User: An aspartate sits among greasy side chains on a helical stretch of my target, a KOW domain-containing protein. How does the starting nanobody meet it?

Target: MTDKWWLNLRSGDKVYIVGDRRKNSGVATVLQNGKKYIHVVHEARALRVNKSSGRLEDYPKTLIYKSEKHHMVAVDARCQFAGMLQQLSDLHRDDSFIPTEEQLQALNLYLESLR

Starting nanobody: QVQLQESGGGLVQAGGSLRLSCAASGSKLSLYTSGWYRQAPGKEREFVAGINRLGSTLYADSVKGRFTISRDNAKNTVYLQMNSLKPEDTAVYYCAVSKLFLLRLLRGDPSFWKYWGQGTQVTVSS

The predicted pose of the binder on its target:
């Protein structure tokens, strides 16, 4: 994520947390946006969001989202990207595919946009 | 900005066939998921069929086996082949496109479809 949208959260704002074996998916309410952490409540539990990463401090694999819809769109984007990676892999394995200079430049520009 | 124009609607007897076309301009359909919706008088607009950028399809249960969605990227057009038509298929048919990929997500929330056509009437007489 290149956009740190969570830095602008305020008390009372809602975020979405994706569950795992230890917690349910659902909406959390922002209590305060502190210096290092954003404090939220999810299912009556106090949780901390690390502002540098947008992840829960005590569940570091868990990102927060703006909403359930935002999460669904993120999943969709990751699935689409995975399909594109598979297509590029298939092209690489086809030794009869010789990319043109124009095709290489387009890919280079895309990779530069990710920095 | 994508502009969509449906065509191919009309009056047909039950058991007949029609092929709807949706011509796109302003962008290439190969960059989008395409879908068809329909709206009968007095009813809400309902999902009919969708096709994503990789060619995967999803159909409403009511049309499975009778309708086929397809896309011709060279003509920048998406099609709906409708066979074995029934009077309950009577509706205005709309095409729509989205940048999202997952058809089950798109079927579940019509707000994910960003651009819509104006619609074409299909009337199936008994």
């Amino acid at each position: 994520m290149t956009d740190k949208w969570w830095l602008n959260l305020r008390s009372g704002d809602k975020v979405y947390i994706v569950g795992d074996r230890r917690k349910n998916s659902g909406v959390a309410t922002v209590l305060q946006n502190g210096k290092k952490y954003i404090h939220v409540v999810h299912e009556a539990r106090a949780l901390r969001v690390n502002k540098s990463s947008g992840r829960l401090e005590d569940y570091p694999k868990t990102l927060i989202y703006k909403s359930e819809k935002h999460h669904m769109v993120a999943v969709d984007a990751r699935c689409q990207f995975a399909g594109m990676l598979q297509q590029l892999s298939d092209l690489h394995r086809d030794d009869s595919f010789i990319p043109t200079e124009e095709q290489l430049q387009a890919l280079n520009l895309y990779l530069e946009s990710l920095r | 900005q994508v502009q969509l124009q449906e065509s191919g609607g009309g009056l047909v007897q039950a058991g007949g066939s029609l092929r709807l076309s949706c011509a796109a301009s302003g962008s290439k359909l190969s960059l989008y998921t395409s879908g068809w919706y329909r709206q009968a008088p007095g009813k809400e607009r309902e999902f009919v069929a969708g096709i994503n950028r990789l060619g995967s399809t999803l159909y409403a249960d009511s049309v499975k086996g009778r309708f086929t969605i397809s896309r011709d990227n060279a003509k920048n057009t998406v099609y709906l082949q409708m066979n074995s038509l029934k009077p309950e298929d009577t509706a205005v048919y709309y095409c729509a496109v989205s940048k999202l990929f997952l058809l089950r997500l798109l079927r579940g929330d019509p707000s994910f479809w960003k651009y819509w056509g104006q619609g074409t009437q299909v009337t199936v007489s008994s």

Model: Every structure and effect here comes from comparing computed models, with nothing measured. Numbering runs sequentially along each chain, without an antibody scheme.

That aspartate, D76, hydrogen-bonds to the backbone of F101 and L102 in the binder's CDR3 loop. These residues, with L100, L105 and F112, cover the target around M72, V73 and C79. Binder D109 and S111 engage target K69, while R53 in CDR2 hydrogen-bonds to target Q80. The best design so far is the parent for each set of swaps.

User: Claim: a design with L to Y at position 100, F to K at 101 and L to R at 105 binds about as well as the parent. True or false?

Model: False; it is predicted to bind worse. In the parent, L100 lies against target V73 and D76, F101 against C79 and Q80, and L105 against M72. The variant cannot be placed reliably. Charges may suit these greasy contacts poorly, but no swap is isolated.

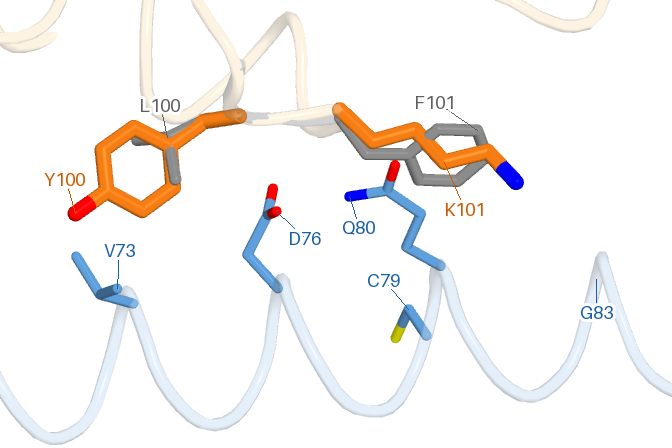
F to K at position 101 and L to Y at 100, overlaid on the parent's pose near V73, D76, C79 and Q80, with old side chains gray, new ones orange and target residues blue. The close-ups each come from a single predicted structure, whose polar contacts are dashed; the discussion ignores those that don't recur across predictions.

User: I'm thinking about R to H at position 53, with L to K at both 100 and 102. Worth it?

Model: Probably not; binding is predicted to fall. The parent's R53 bonds to target Q80, and its leucines cover V73, D76 and C79. Lysines near an aspartate sound attractive, yet no dependable arrangement emerges, perhaps because nonpolar cover is lost.

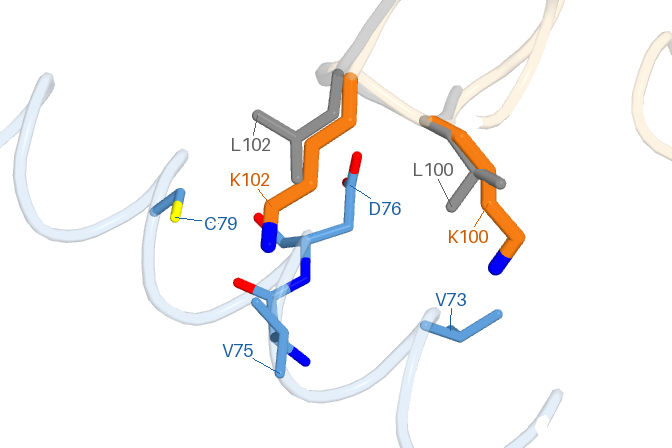
L to K at positions 100 and 102, overlaid on the parent's pose beside target V73, V75, D76 and C79.

User: How should L to R at position 54, F to K at 101 and L to V at 102 rank against the parent?

Model: Below it in predicted binding. L54 only grazes target Q87, whereas F101 and L102 sit over D76 and C79. That makes the CDR3 swaps likelier culprits, though the variant's placement is too uncertain to tell.

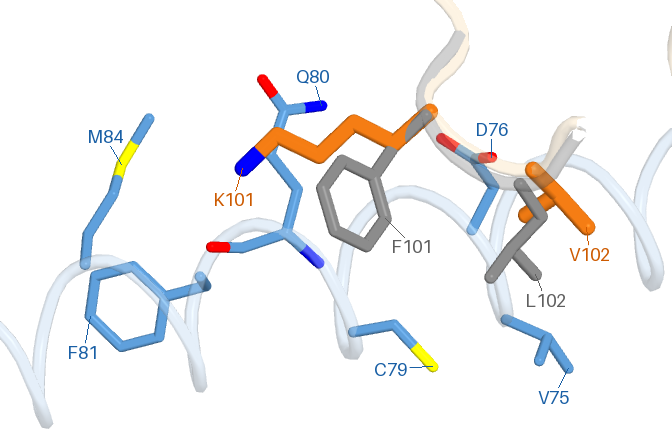
L to V at position 102 and F to K at 101, overlaid on the parent's pose near target V75, D76, C79 and Q80.

User: Does combining K to W at position 99, G to R at 108 and D to W at 109 hurt binding?

Model: No, it is predicted to help greatly, and this becomes the parent. Where K99 skimmed target Q80, W99 makes a backbone hydrogen bond. R108 forms a salt bridge with target E68, where glycine had no stable partner. W109 trades a salt bridge with K69 for broad contact across E68, K69 and M72. These gains apparently outweigh L100 slipping off target V73 and L102 off C79, but the credit belongs to the group.

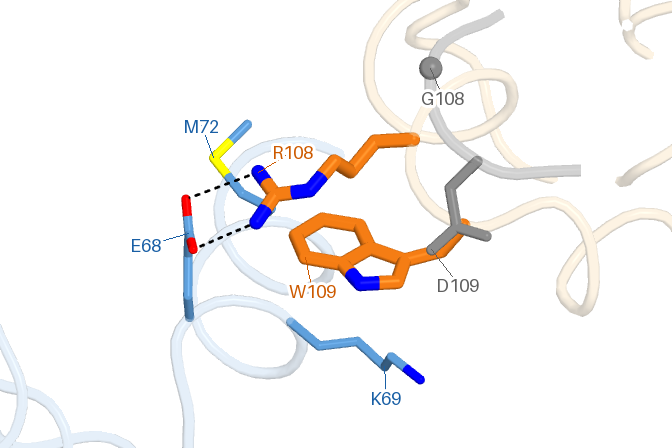
D to W at position 109 and G to R at 108, with target E68, K69 and M72.

User: Quick sanity check on F to W at position 101, S to D at 111 and F to H at 112: gain, loss, or wash?

Model: A predicted wash, so the parent stays. W101 keeps the phenylalanine's contacts. D111 turns a glancing touch on target K69 into a salt bridge, while H112 keeps K69 but loses V73. A gain and a loss may be cancelling.

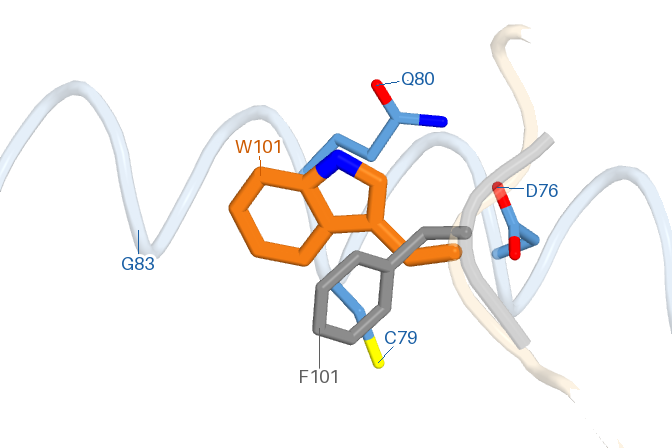
F to W at position 101, with target D76, C79, Q80 and G83.

User: Claim: reverting W to K at position 99 and W to D at 109 leaves binding about equal. True or false?

Model: False; modelled binding is worse. The backbone bond to target Q80 goes, as does the cover over E68, K69 and M72, despite new contacts from L54 to G83 and L102 to C79. The unchanged R108 also loses its bridge to E68, suggesting that it relies on one or both tryptophans.

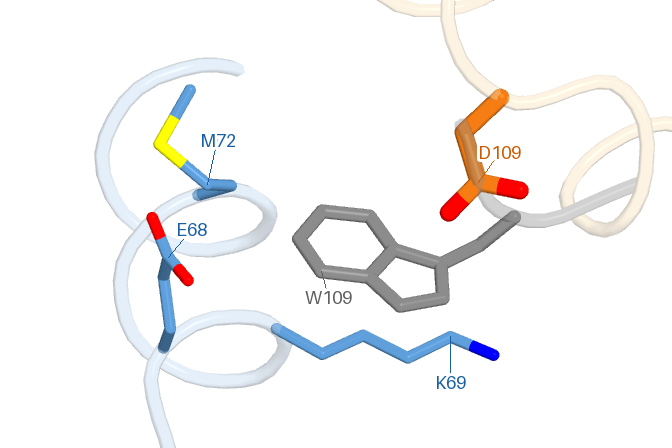
W to D at position 109, with target E68, K69 and M72.

User: What about F to I at position 101 alone? Worth it?

Model: Not for binding; no change is expected, and the parent stays. Isoleucine keeps the backbone bond to target D76 and the contact with Q80, leaning on D76 in place of C79. An aromatic ring seems dispensable here.

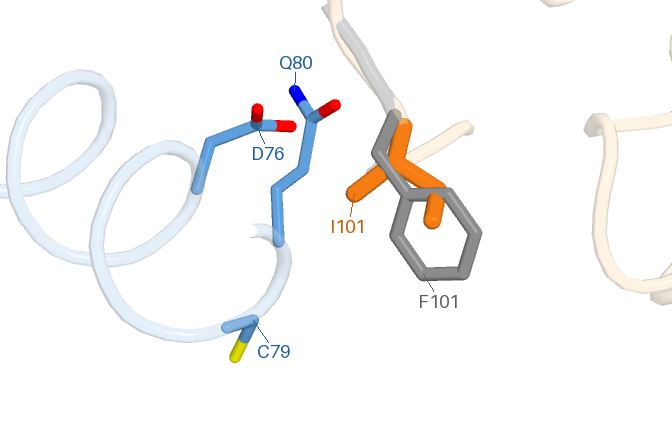
F to I at position 101, with target D76, C79 and Q80.

User: Where does L to G at position 102 rank?

Model: Below the parent, by prediction. The backbone bond to target D76 survives, but the leucine's contact with V75 and D76 vanishes. W99 reaching A77 and L100 reaching V73 do not compensate. The side chain probably matters in itself, and glycine may also loosen the loop.

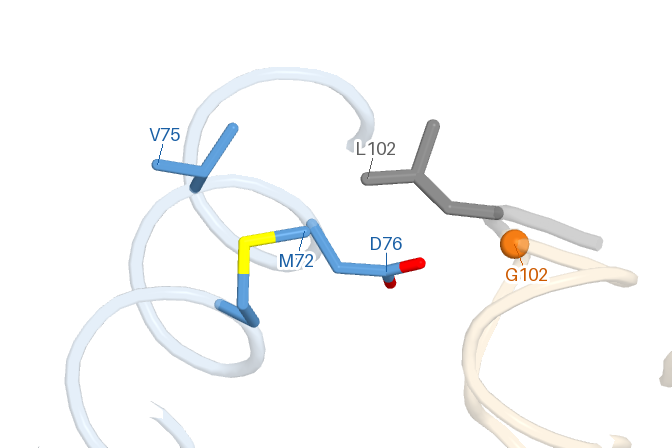
L to G at position 102, with target M72, V75 and D76.

User: Does W to K at position 99 with L to S at 102 hurt?

Model: Yes, predicted binding drops sharply. In the parent, W99 bonds to target Q80 and L102 rests on V75 and D76. Both swaps remove hydrophobic bulk, a plausible cause, but there is no trustworthy structure to show which contacts fail.

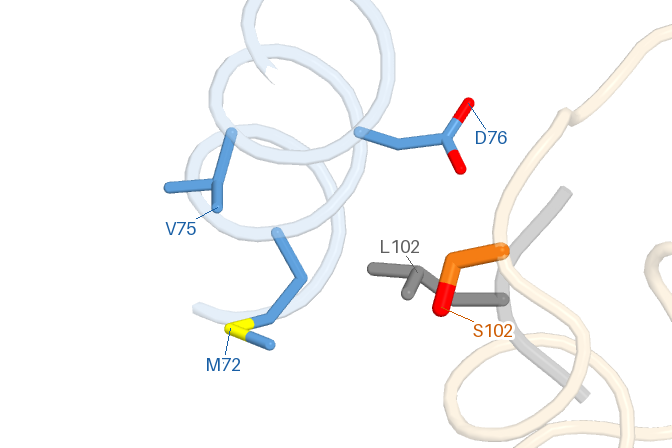
L to S at position 102, with target M72, V75 and D76.

User: Gain, loss, or wash for L to F at position 100, F to R at 101 and R to E at 108?

Model: A computed loss. F100 adds target V73 to its D76 contact, while R101 keeps the backbone bond and Q80 but leaves C79. E108 loses the salt bridge to target E68 and may be repelled by it, though the other swaps could contribute.

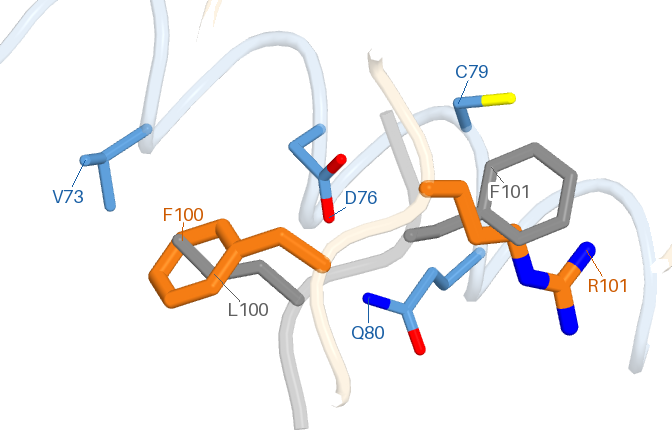
F to R at position 101 and L to F at 100, with target V73, D76, C79 and Q80.

User: Claim: F to L at position 112 makes little difference to binding. True or false?

Model: False; the design is predicted to bind better and becomes the parent. Leucine touches target K69 and V73 just as phenylalanine did, while L100 regains V73 and S111 hydrogen-bonds to K69. The smaller side chain may let its neighbors settle closer.

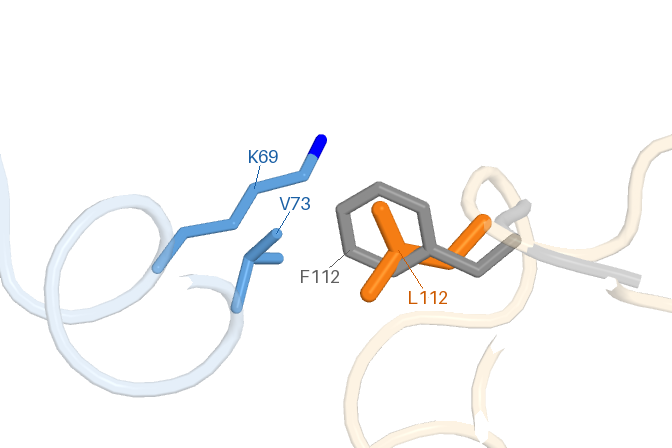
F to L at position 112, with target K69 and V73.

User: I'm considering L to D at position 100. Worth it?

Model: Probably not; a steep fall in binding is predicted. L100 nestles against target V73 and D76, and the variant finds no convincing fit. Aspartate likely both removes greasy contact and puts a negative charge beside D76.

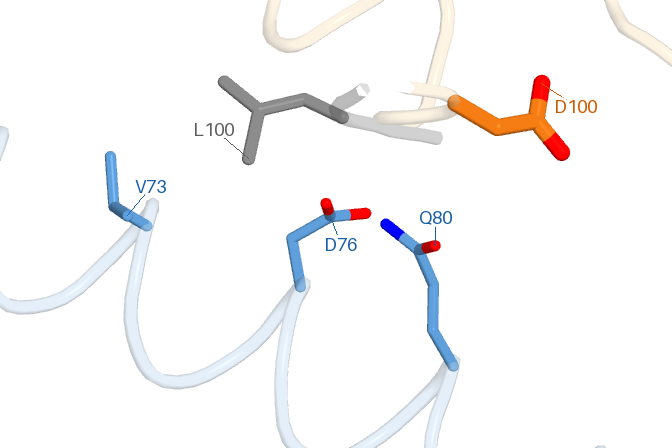
L to D at position 100, with target V73, D76 and Q80.

User: How should R to K at position 53 be ranked?

Model: Level with the parent in modelled binding, so arginine stays. Both side chains hydrogen-bond to target Q80, suggesting that either long donor serves.

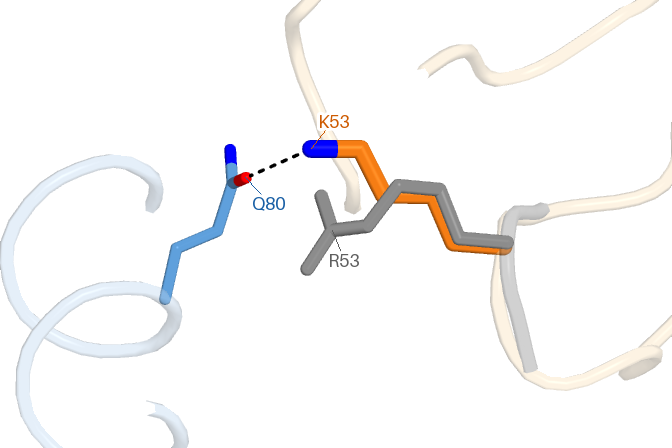
R to K at position 53, with target Q80.

User: Does L to T at position 105 with W to D at 109 hurt?

Model: Yes, expected binding is far weaker. L105 lies against target M72 and D76, whereas threonine only brushes M72. D109 bridges to K69 but gives up the tryptophan's broad cover. R108 also loses E68, and L112 loses V73. An ion pair seems a poor substitute for covering the surface around M72.

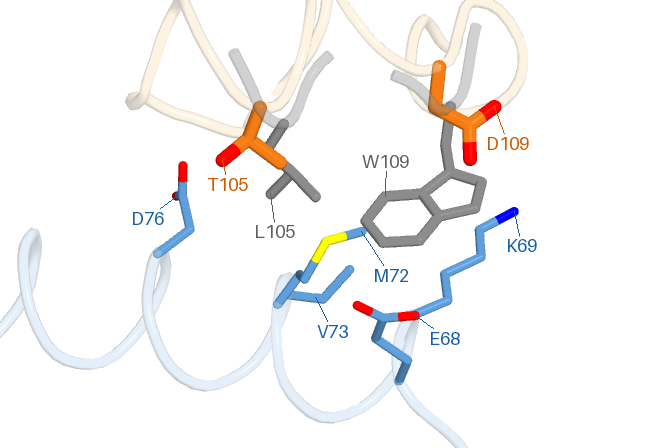
W to D at position 109 and L to T at 105, with target E68, K69, M72, V73 and D76.

User: Quick check on L to F at both positions 100 and 105: gain, loss, or wash?

Model: A large predicted loss. F100 still meets target V73 and D76, and F105 keeps M72 while shifting from D76 to V75. However, W99 and L112 both come away from V73. The rings may crowd their neighbors off the helix, so size seems to matter alongside greasiness.

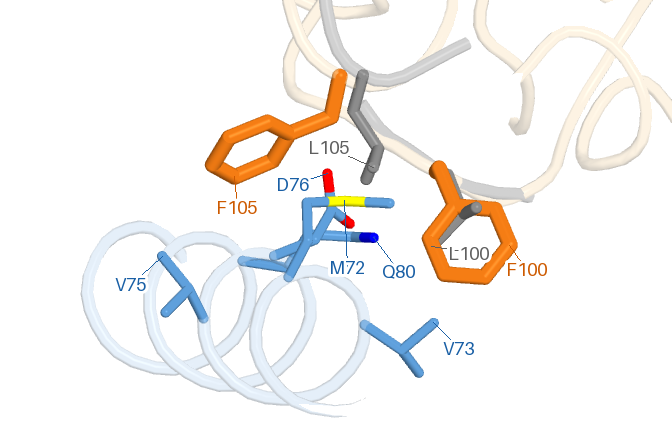
L to F at positions 100 and 105, with target M72, V73, V75, D76 and Q80.

User: Claim: F to I at position 101 with S to D at 111 binds about like the parent. True or false?

Model: False; predicted binding improves, and this becomes the parent. I101 preserves the backbone bond to target D76 and the contact with Q80. D111 replaces a hydrogen bond to K69 with a salt bridge. That bridge is a plausible cause, but it also appeared in an earlier design that came out level, and it is never tested alone.

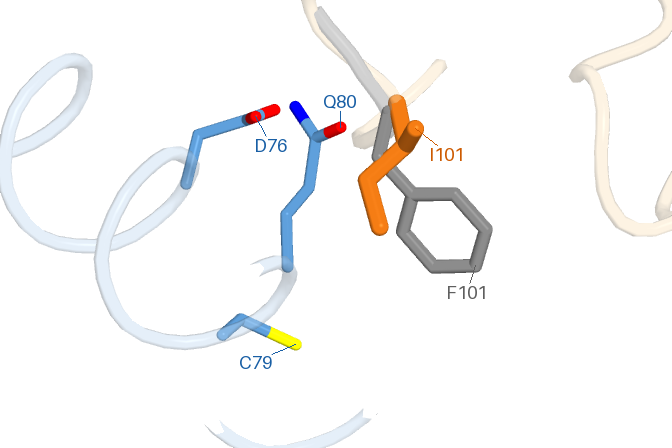
F to I at position 101, with target D76, C79 and Q80.

User: How about L to H at position 100, L to R at 102 and R to W at 108? Worth it?

Model: Probably not; binding is predicted to fall a long way. The swaps remove the leucines over target V73 and D76, along with the charge that pairs with E68. Any of these could matter, and the variant's position is too doubtful to separate them.

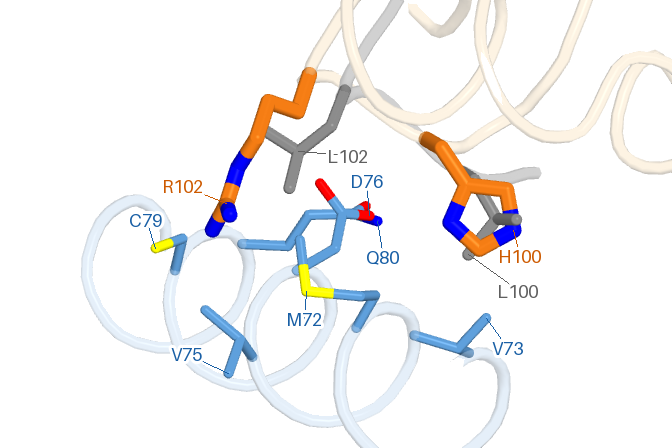
L to H at position 100 and L to R at 102, with target M72, V73, V75, D76, C79 and Q80.

User: Which design comes out best overall?

Model: The one carrying W99, I101, R108, W109, D111 and L112. It is predicted to bind far better than the start, with a confidently modelled interface.

Its sequence: QVQLQESGGGLVQAGGSLRLSCAASGSKLSLYTSGWYRQAPGKEREFVAGINRLGSTLYADSVKGRFTISRDNAKNTVYLQMNSLKPEDTAVYYCAVSWLILLRLLRRWPDLWKYWGQGTQVTVSS

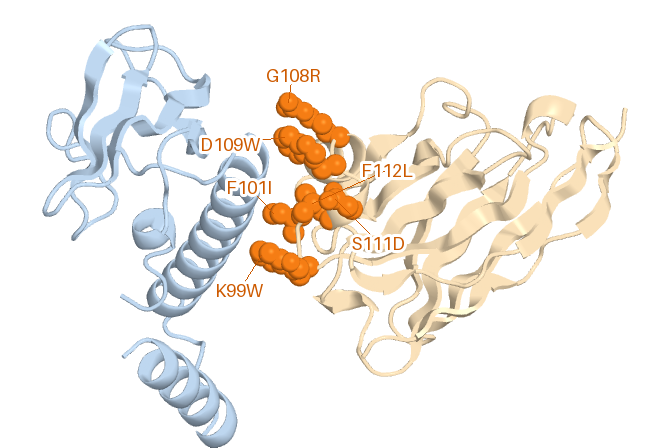
The whole final complex, with the target pale blue, the binder pale orange and side chains that differ from the start as orange spheres.

User: So what does this target want from a binder?

Model: The predictions favor a CDR3 that offers its backbone to target D76 and surrounds it with medium-sized hydrophobic side chains. Leucine suits binder positions 100, 102, 105 and 112, which together cover target K69, M72, V73 and D76. Position 101 accepts isoleucine or phenylalanine.

At one end of the site, the favored combination is binder W109 across target E68, K69 and M72, flanked by complementary charges: R108 for E68 and D111 for K69. Toward the other end, binder W99 lies on target V73 and A77 with a backbone bond to Q80, which arginine or lysine at 53 also reaches.

The predictions argue against aspartate at 100 and glycine at 102. From combined swaps, and so less certainly, they also discourage positive charges at 100 through 102, paired phenylalanines at 100 and 105, reversing the charge at 108, and giving up the tryptophans.